# Redesigning a minibinder for a pentapeptide repeat protein

The target was a bacterial pentapeptide repeat-containing protein.

Target sequence: MGSPRPMTKKQIVDAVARGESLADADLRGLDLSGVDLDGADLRHTKLAECNLTRATFRNANLSGASLWHSDCREAVFDEANLEEADLDFANIDGCTFRNAKVKKAIFPNPRQTLDEILASVRTGRRVKVEAKHLDEDF

Starting binder: SKAEKELLKKLAGMPPDDAVKEIKKIIKILKKLAKQSEDLEDLLDVVEQKYKKFKKNKNTDDALFYLRPVVASIIKLIKAIKLYEKEQAEKGGQ

The two are predicted to dock like this:
Amino acid sequence: MGSPRPMTKKQIVDAVARGESLADADLRGLDLSGVDLDGADLRHTKLAECNLTRATFRNANLSGASLWHSDCREAVFDEANLEEADLDFANIDGCTFRNAKVKKAIFPNPRQTLDEILASVRTGRRVKVEAKHLDEDF
Amino acid sequence: SKAEKELLKKLAGMPPDDAVKEIKKIIKILKKLAKQSEDLEDLLDVVEQKYKKFKKNKNTDDALFYLRPVVASIIKLIKAIKLYEKEQAEKGGQ
């Protein structure tokens, strides 16, 4: 039993709407910009190197998921479970994290970004991160 | 980065148990250097977290997926150590 076959954005959204779990799914490298994944089960899902700009994950379970190297600009993680999620090398400018669970999550350049992230956890304000704090690979 | 690609190629070309041993040797060296600042220790913690995930998955179809973040984090820490030491040398020359 190999990895799930590649899914389209529509198939992913439809699966979530049917209440199907995407836990452990391999969704690497997809353009999921603007996708509605609110409430989705995305535990340990591979979302590395995705375009997740403006995607929404309200109340989603992303525990242990990888968003490594993903473009998450303006994504919404309000109420999401991001415990142990890997957002290292991700672009998190403009994200919101209102009431998100972020224990043991890995954030890009946490010394420079963590205060903004934790403020967003408390208030829902958008994270503002300068490019130099996000772009360790350039 | 070029350094990142080269390290990944080297480690991915080894048997998994040998890659784990090599990464452990690298971490041991970097741990000594990371004690120089809290920022460097934070980066080392990230390396160690990703290394633990690779160790757990080294014999699975996901081995490479977990190895890439270890390598990227190691290179990031090495760059940060070099920058830190350059800055300290500039300050120590007061």
């Amino acid at each position: 039993m190999g990895s799930p076959r590649p899914m389209t954005k529509k198939q992913i959204v439809d699966a979530v709407a049917r209440g199907e779990s995407l836990a452990d799914a391999d969704l690497r490298g997809l353009d999921l910009s603007g996708v509605d994944l609110d409430g989705a089960d995305l535990r340990h899902t591979k979302l590395a190197e995705c375009n997740l700009t403006r995607a929404t994950f309200r109340n989603a379970n992303l525990s242990g998921a990888s968003l490594w190297h993903s473009d998450c600009r303006e994504a919404v993680f309000d109420e999401a479970n991001l415990e142990e999620a890997d957002l290292d090398f991700a672009n998190i400018d403009g994200c919101t994290f209102r009431n998100a669970k972020v224990k043991k999550a890995i954030f890009p350049n946490p010394r420079q970004t963590l205060d903004e992230i934790l403020a967003s956890v408390r208030t829902g304000r958008r994270v503002k991160v300068e490019a130099k704090h996000l772009d360790e690979d350039f | 980065s070029k350094a990142e690609k080269e390290l990944l190629k080297k480690l991915a070309g080894m048997p998994p148990d040998d890659a784990v041993k090599e990464i452990k040797k690298i971490i041991k060296i970097l741990k000594k250097l990371a004690k120089q600042s809290e920022d460097l220790e934070d980066l080392l913690d990230v390396v160690e977290q990703k290394y633990k995930k690779f160790k757990k998955n080294k014999n699975t179809d996901d081995a490479l997926f977990y190895l890439r973040p270890v390598v990227a984090s190691i290179i990031k820490l090495i760059k940060a150590i070099k920058l830190y030491e350059k800055e300290q040398a500039e300050k120590g020359g007061q």

All structures and changes in binding described here were computed, not measured.

## Trial 1: Lys50Leu and Pro69Gln

Binder Lys50 formed salt bridges with target Asp86 and Asp88, while binder Pro69 rested against target Trp68. Introduced into the starting design, the first incumbent, Lys50Leu and Pro69Gln produced a large loss in predicted binding. The variant could not be placed reliably on the target. Lost charge pairing or disturbed packing could have been responsible.

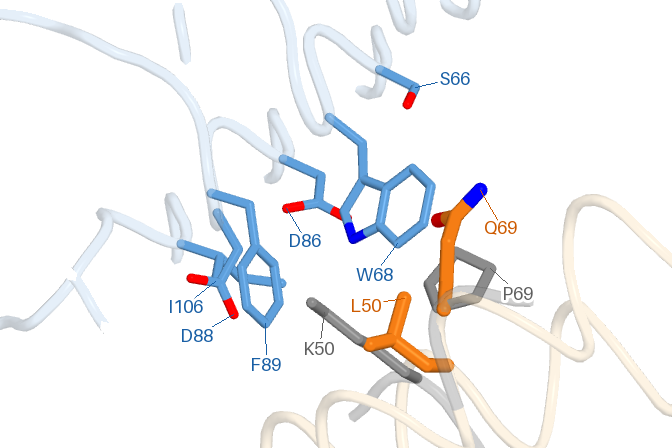
Lys50Leu and Pro69Gln near target Trp68, Asp86 and Asp88, with old side chains gray, new ones orange and target residues blue. Here and below, any dashes link polar atoms that lie close in one sampled model; the text goes by what most predictions agree on, which may be fewer bonds.

## Trial 2: Lys50Glu, Arg68Asn and Ala72Leu

Binder Lys50 paired with the two target aspartates, Arg68 met target Glu49 and Trp68, and Ala72 touched target Phe89. With all three replacements, the binder was predicted to underperform the incumbent badly. No dependable arrangement emerged. Glutamate beside two aspartates would plausibly be repelled, although its effect was not isolated.

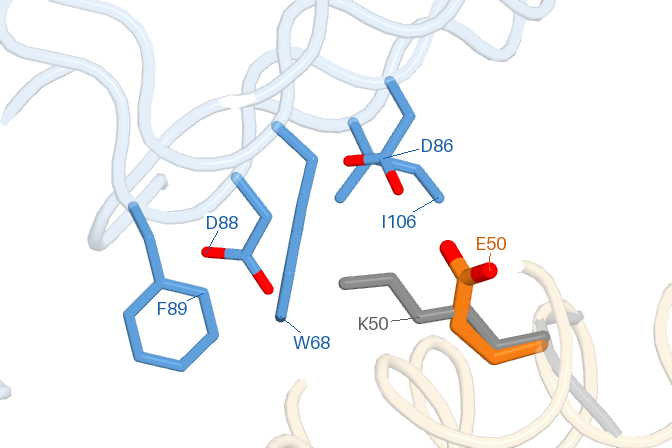
Lys50Glu, laid onto the earlier design's pose, near target Asp86 and Asp88.

## Trial 3: Glu4Ser and Phe65Leu

Binder Glu4 lay near the like-charged target Asp137, and binder Phe65, in helix 4, leaned on target Arg28 and Lys46. Against the incumbent, the variant lost heavily on predicted affinity. The binder shifted, its Ser4 and Ala72 meeting target Phe138 while Leu65 kept only target Arg28. Leucine may have been too small to span both long side chains.

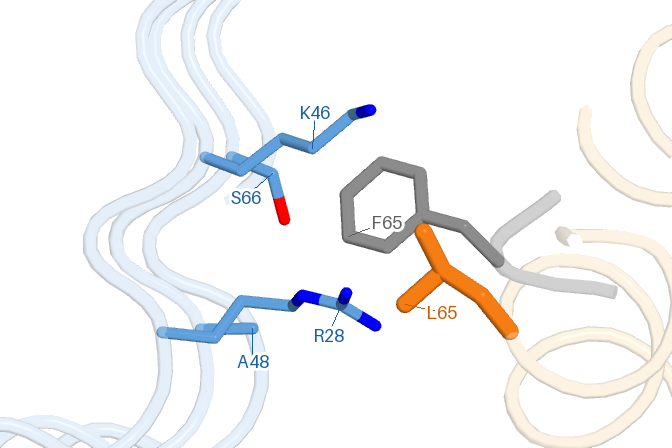
Phe65Leu beside target Arg28 and Lys46.

## Trial 4: Asp42Glu and Phe65Met

Binder Asp42, in helix 3, had no steady partner, whereas Phe65 covered target Arg28 and Lys46. With Asp42Glu and Phe65Met included, the binder was expected to trail the incumbent. Its Glu42 grazed target Pro110, and Met65 kept both partners. The contacts left the loss unexplained, though a flexible chain may pack less well than a flat ring.

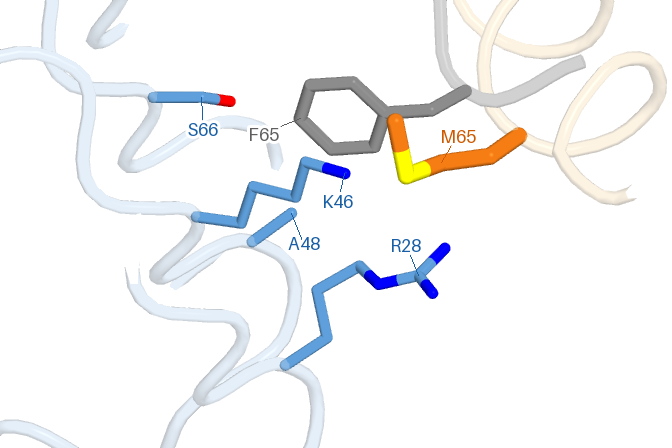
Phe65Met beside target Arg28 and Lys46.

## Trial 5: Asp39Glu, Lys50Ala and Phe65Trp

Binder Asp39 paired with target Arg111, Lys50 with target Asp86 and Asp88, and Phe65 touched target Arg28 and Lys46. The triple variant showed far poorer predicted binding. In a shifted pose, its Glu39 touched target Arg111 without a salt bridge, Ala50 had no lasting contact, and Trp65 met target Arg28, Ala48 and Glu49. New polar contacts elsewhere apparently could not offset the disruption.

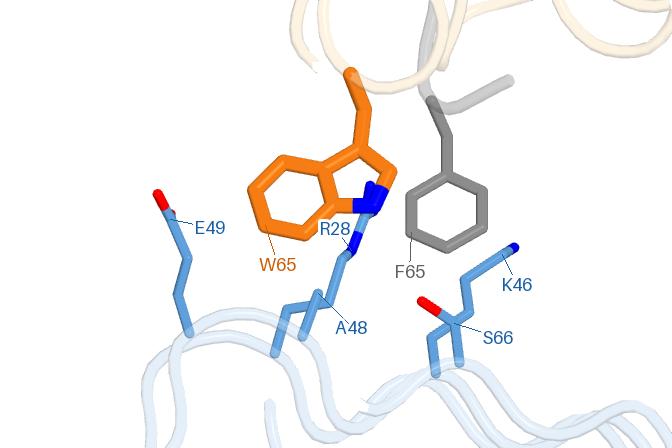
Phe65Trp among target Arg28, Lys46, Ala48 and Glu49.

## Trial 6: Phe65Trp and Arg68Met

Binder Phe65 lay against target Arg28 and Lys46, while Arg68 bridged to target Glu49 and touched target Trp68. Introduced together, Phe65Trp and Arg68Met produced a large computed loss in binding. Binder Trp65 added target Ala48 and Trp68 to its partners, and Met68 kept the packing without the salt bridge. The contacts offered no clear cause, but showed that touching more residues need not help.

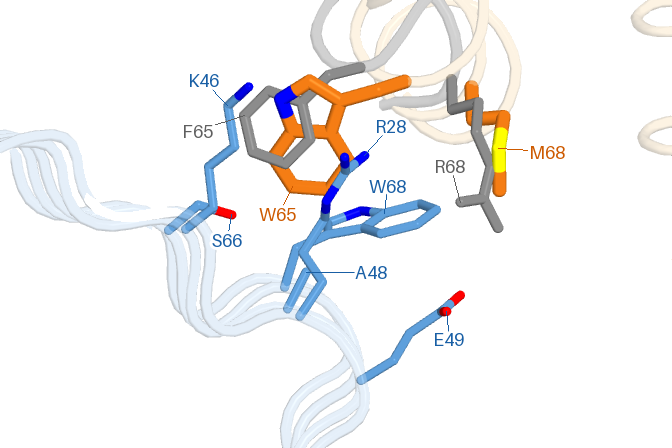
Phe65Trp and Arg68Met near target Arg28, Lys46, Glu49 and Trp68.

## Trial 7: Glu38Trp and Val46Met

In binder helix 3, Glu38 had no regular partner and Val46 sat against target Ile106. Assessed with both replacements, the binder fell far below the incumbent in predicted binding. Its position became uncertain. Methionine may have crowded a site suited to compact valine, or the bulky tryptophan may have interfered.

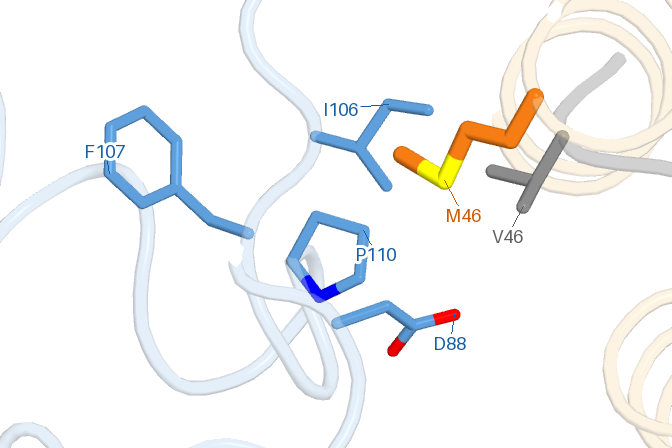
Val46Met near target Ile106 and Pro110.

## Trial 8: Glu38Pro and Asp39Glu

Binder Glu38 made no steady contact, while Asp39 packed and paired with target Arg111. Against the incumbent, this variant won on predicted affinity, and both replacements were carried forward. Binder Pro38 remained unengaged, Glu39 kept both interactions, and Lys76 gained a hydrogen bond to target Asn109. Glutamate's longer reach or proline's backbone restraint may have improved the fit, but neither was tested alone.

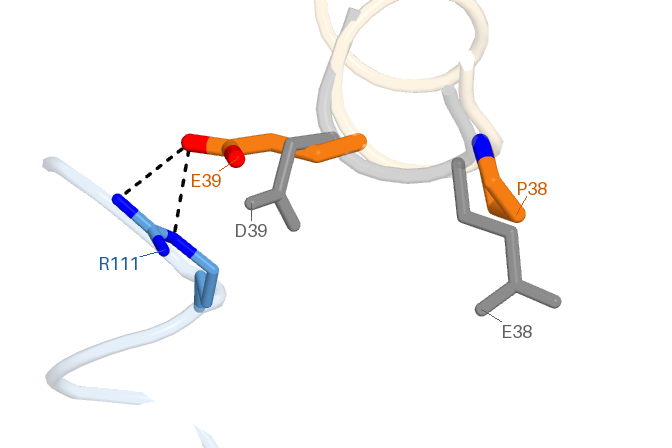
Asp39Glu and Glu38Pro near target Arg111.

## Trial 9: Ser1Leu, Ser73Val and Lys76Leu

Binder Ser1 touched target Phe138, Ser73 brushed target Asp88 and Phe89, and Lys76 engaged target Asp88, Phe89, Asn109 and Asp135. With these replacements included, the binder was expected to fall far short of the incumbent. No trustworthy pose resulted. Leucine cannot supply lysine's salt bridges or hydrogen bond, which probably contributed.

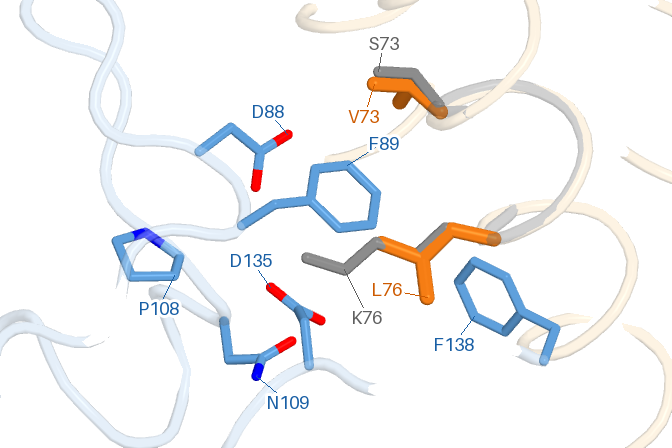
Lys76Leu and Ser73Val, laid onto the earlier design's pose, near target Asp88, Phe89, Asn109 and Asp135.

## Trial 10: Gln49Arg and Asp62Tyr

Binder Gln49 just reached target Ile106, and Asp62, in a binder loop, paired with target Lys46. The variant showed better predicted binding and became the incumbent. Its Arg49 lay along target Lys104 and Ile106, hydrogen-bonding to the former's backbone. Its Tyr62 touched target Lys46 and hydrogen-bonded to target Asp26. Both combined packing with a polar bond, so either could have supplied the gain.

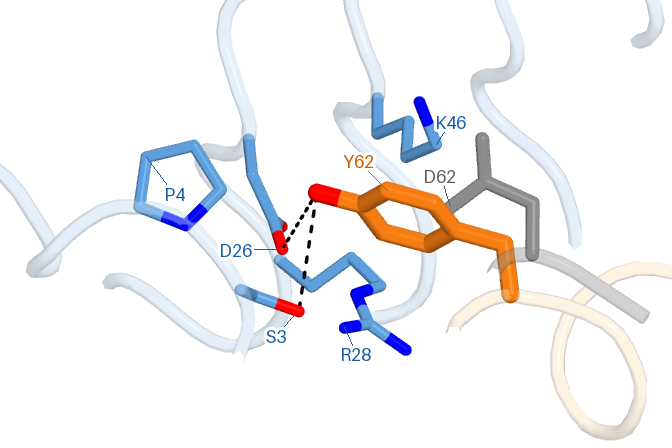
Asp62Tyr near target Asp26 and Lys46.

## Trial 11: Lys50His, Tyr62Asp and Arg68Ile

Binder Lys50 bridged to target Asp86 and Asp88, Tyr62 met target Asp26 and Lys46, and Arg68 met target Glu49 and Trp68. Introduced into the incumbent, the three replacements produced a predicted gain in binding and were kept, returning position 62 to aspartate.

Binder His50 hydrogen-bonded to target Asp88 and touched target Ile106, Asp62 paired again with target Lys46, and Ile68 rested on target Trp68. Elsewhere, binder Glu39, Asp42 and Val46 gained target Gln112, Arg111 and Pro110, respectively, although Lys76 lost its bridge to target Asp88. Better seating of helix 3 may have outweighed the surrendered salt bridges.

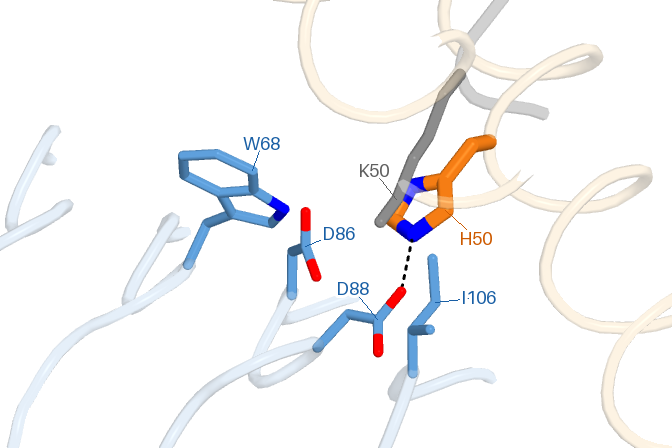
Lys50His near target Asp86, Asp88 and Ile106.

## Trial 12: His50Phe and Lys79His

Binder His50 hydrogen-bonded to target Asp88, and Lys79 paired with target Glu136. Assessed with His50Phe and Lys79His, the binder was predicted to underperform the incumbent by a wide margin. It could not be positioned with confidence. Phenylalanine keeps a ring but lacks hydrogen-bonding nitrogens, and histidine is usually uncharged, so both polar links were probably compromised.

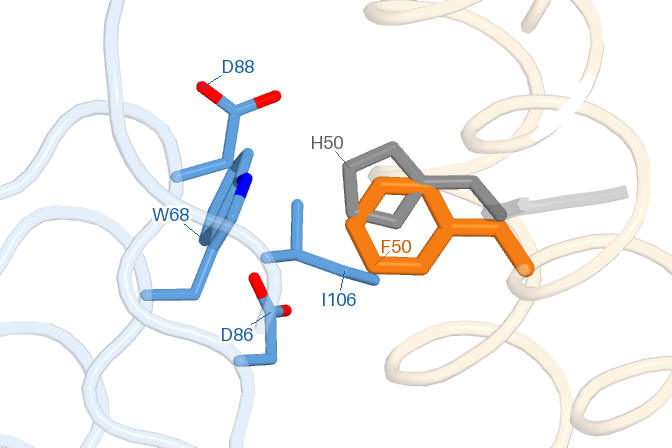
His50Phe near target Asp88 and Ile106.

## Trial 13: Asp62Glu and Ala72Met

Binder Asp62 paired with target Lys46, and Ala72 sat against target Phe89. Against the incumbent, the variant lost on modelled affinity. Yet its Glu62 kept the salt bridge, Met72 reached target His69 as well as Phe89, and neighbouring binder residues gained packing. These contacts did not explain the decline.

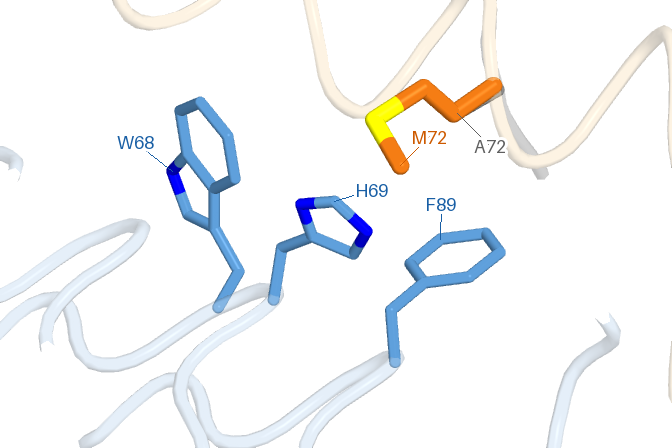
Ala72Met near target His69 and Phe89.

## Trial 14: Glu39Gln, Arg49Asp and Ser73Val

Binder Glu39 met target Arg111 and Gln112, Arg49 bonded to the backbone of target Lys104 and Ala105, and Ser73 skimmed target Asp88 and Phe89. With all three replacements included, the binder was expected to lag far behind the incumbent. No reliable complex emerged. One possible cause was that aspartate lacks arginine's reach and cannot donate its hydrogen bonds.

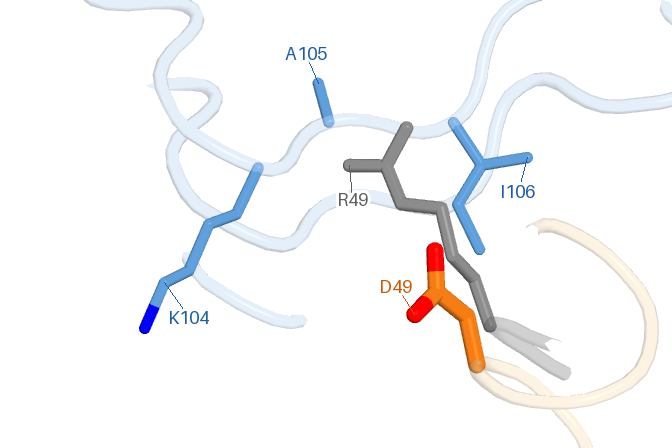
Arg49Asp beside target Lys104, Ala105 and Ile106.

## Trial 15: His50Arg, Asp61Lys and Lys76Arg

Binder His50 touched target Asp88 and Ile106, Asp61 had no stable partner, and Lys76 met target Phe89, Asn109 and Asp135. The variant showed much poorer computed binding. Its Arg50 bridged to target Asp86 and Asp88, but the binder shifted, losing the contacts its residues 39, 42 and 46 had gained in trial 11. Binder Lys61 also sat near target Arg28, and Asp62 near target Asp26. Displacement and like-charge repulsion probably outweighed the new salt bridges.

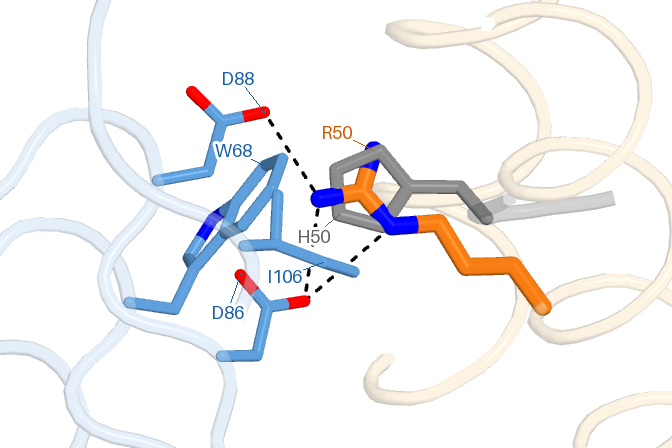
His50Arg near target Trp68, Asp86 and Asp88.

## Trial 16: Asp42Glu and Pro69Ala

Binder Asp42 paired with target Arg111, and Pro69 lay against target Trp68. Introduced into the incumbent, Asp42Glu and Pro69Ala produced a large predicted loss in binding. The pose was left unresolved. Proline often packs well against aromatic rings, so its removal may have mattered, as may the lengthened acid.

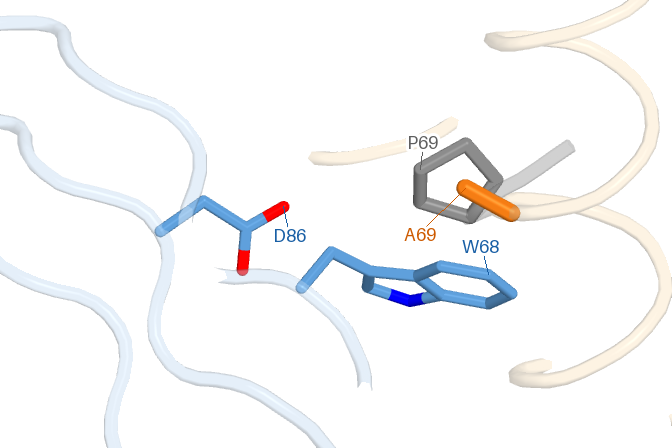
Pro69Ala near target Trp68 and Asp86.

## The final design and what the target favors

The best design came from trial 11 and carried Glu38Pro, Asp39Glu, Gln49Arg, Lys50His and Arg68Ile. It was predicted to bind far better than the start, with a confidently modelled interface.

Final binder: SKAEKELLKKLAGMPPDDAVKEIKKIIKILKKLAKQSPELEDLLDVVERHYKKFKKNKNTDDALFYLIPVVASIIKLIKAIKLYEKEQAEKGGQ

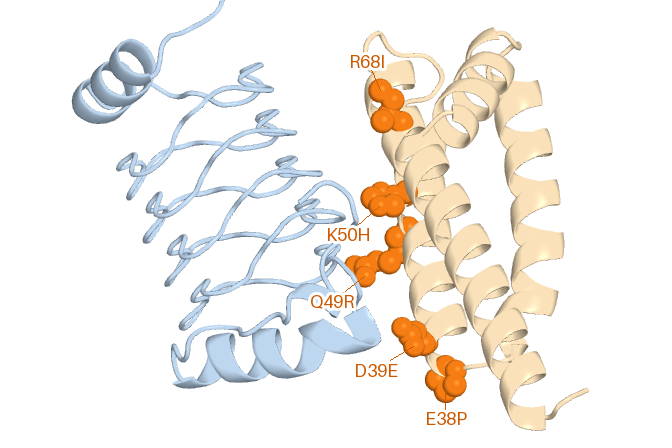
The final complex, with the target pale blue, the binder pale orange and side chains differing from the start as orange spheres.

The predictions favored an interface carried mainly by binder helices 3 and 4, though replacements always came in groups, so each preference is an inference. On helix 3, they favored acids at 39 and 42 near target Arg111, compact valine at 46 against target Ile106, and a long hydrogen-bond donor, arginine, at 49 for the target backbone. At 50, histidine offered both packing and a hydrogen bond to target Asp88.

In the binder loop, Asp62 suited target Lys46, although tyrosine also appeared in an improved design. On helix 4, the predictions favored Phe65 against target Arg28 and Lys46, nonpolar Ile68 and Pro69 against target Trp68, and small Ala72 against target Phe89. Lysines at binder positions 76 and 79 complemented target Asp135 and Glu136.

The predictions argued against replacing binder Phe65 or Pro69, enlarging Val46 or Ala72, putting nonpolar or acidic residues at 50, and bringing like charges together. Extra packing or salt bridges were no guarantee of improvement, especially when the binder shifted on the target.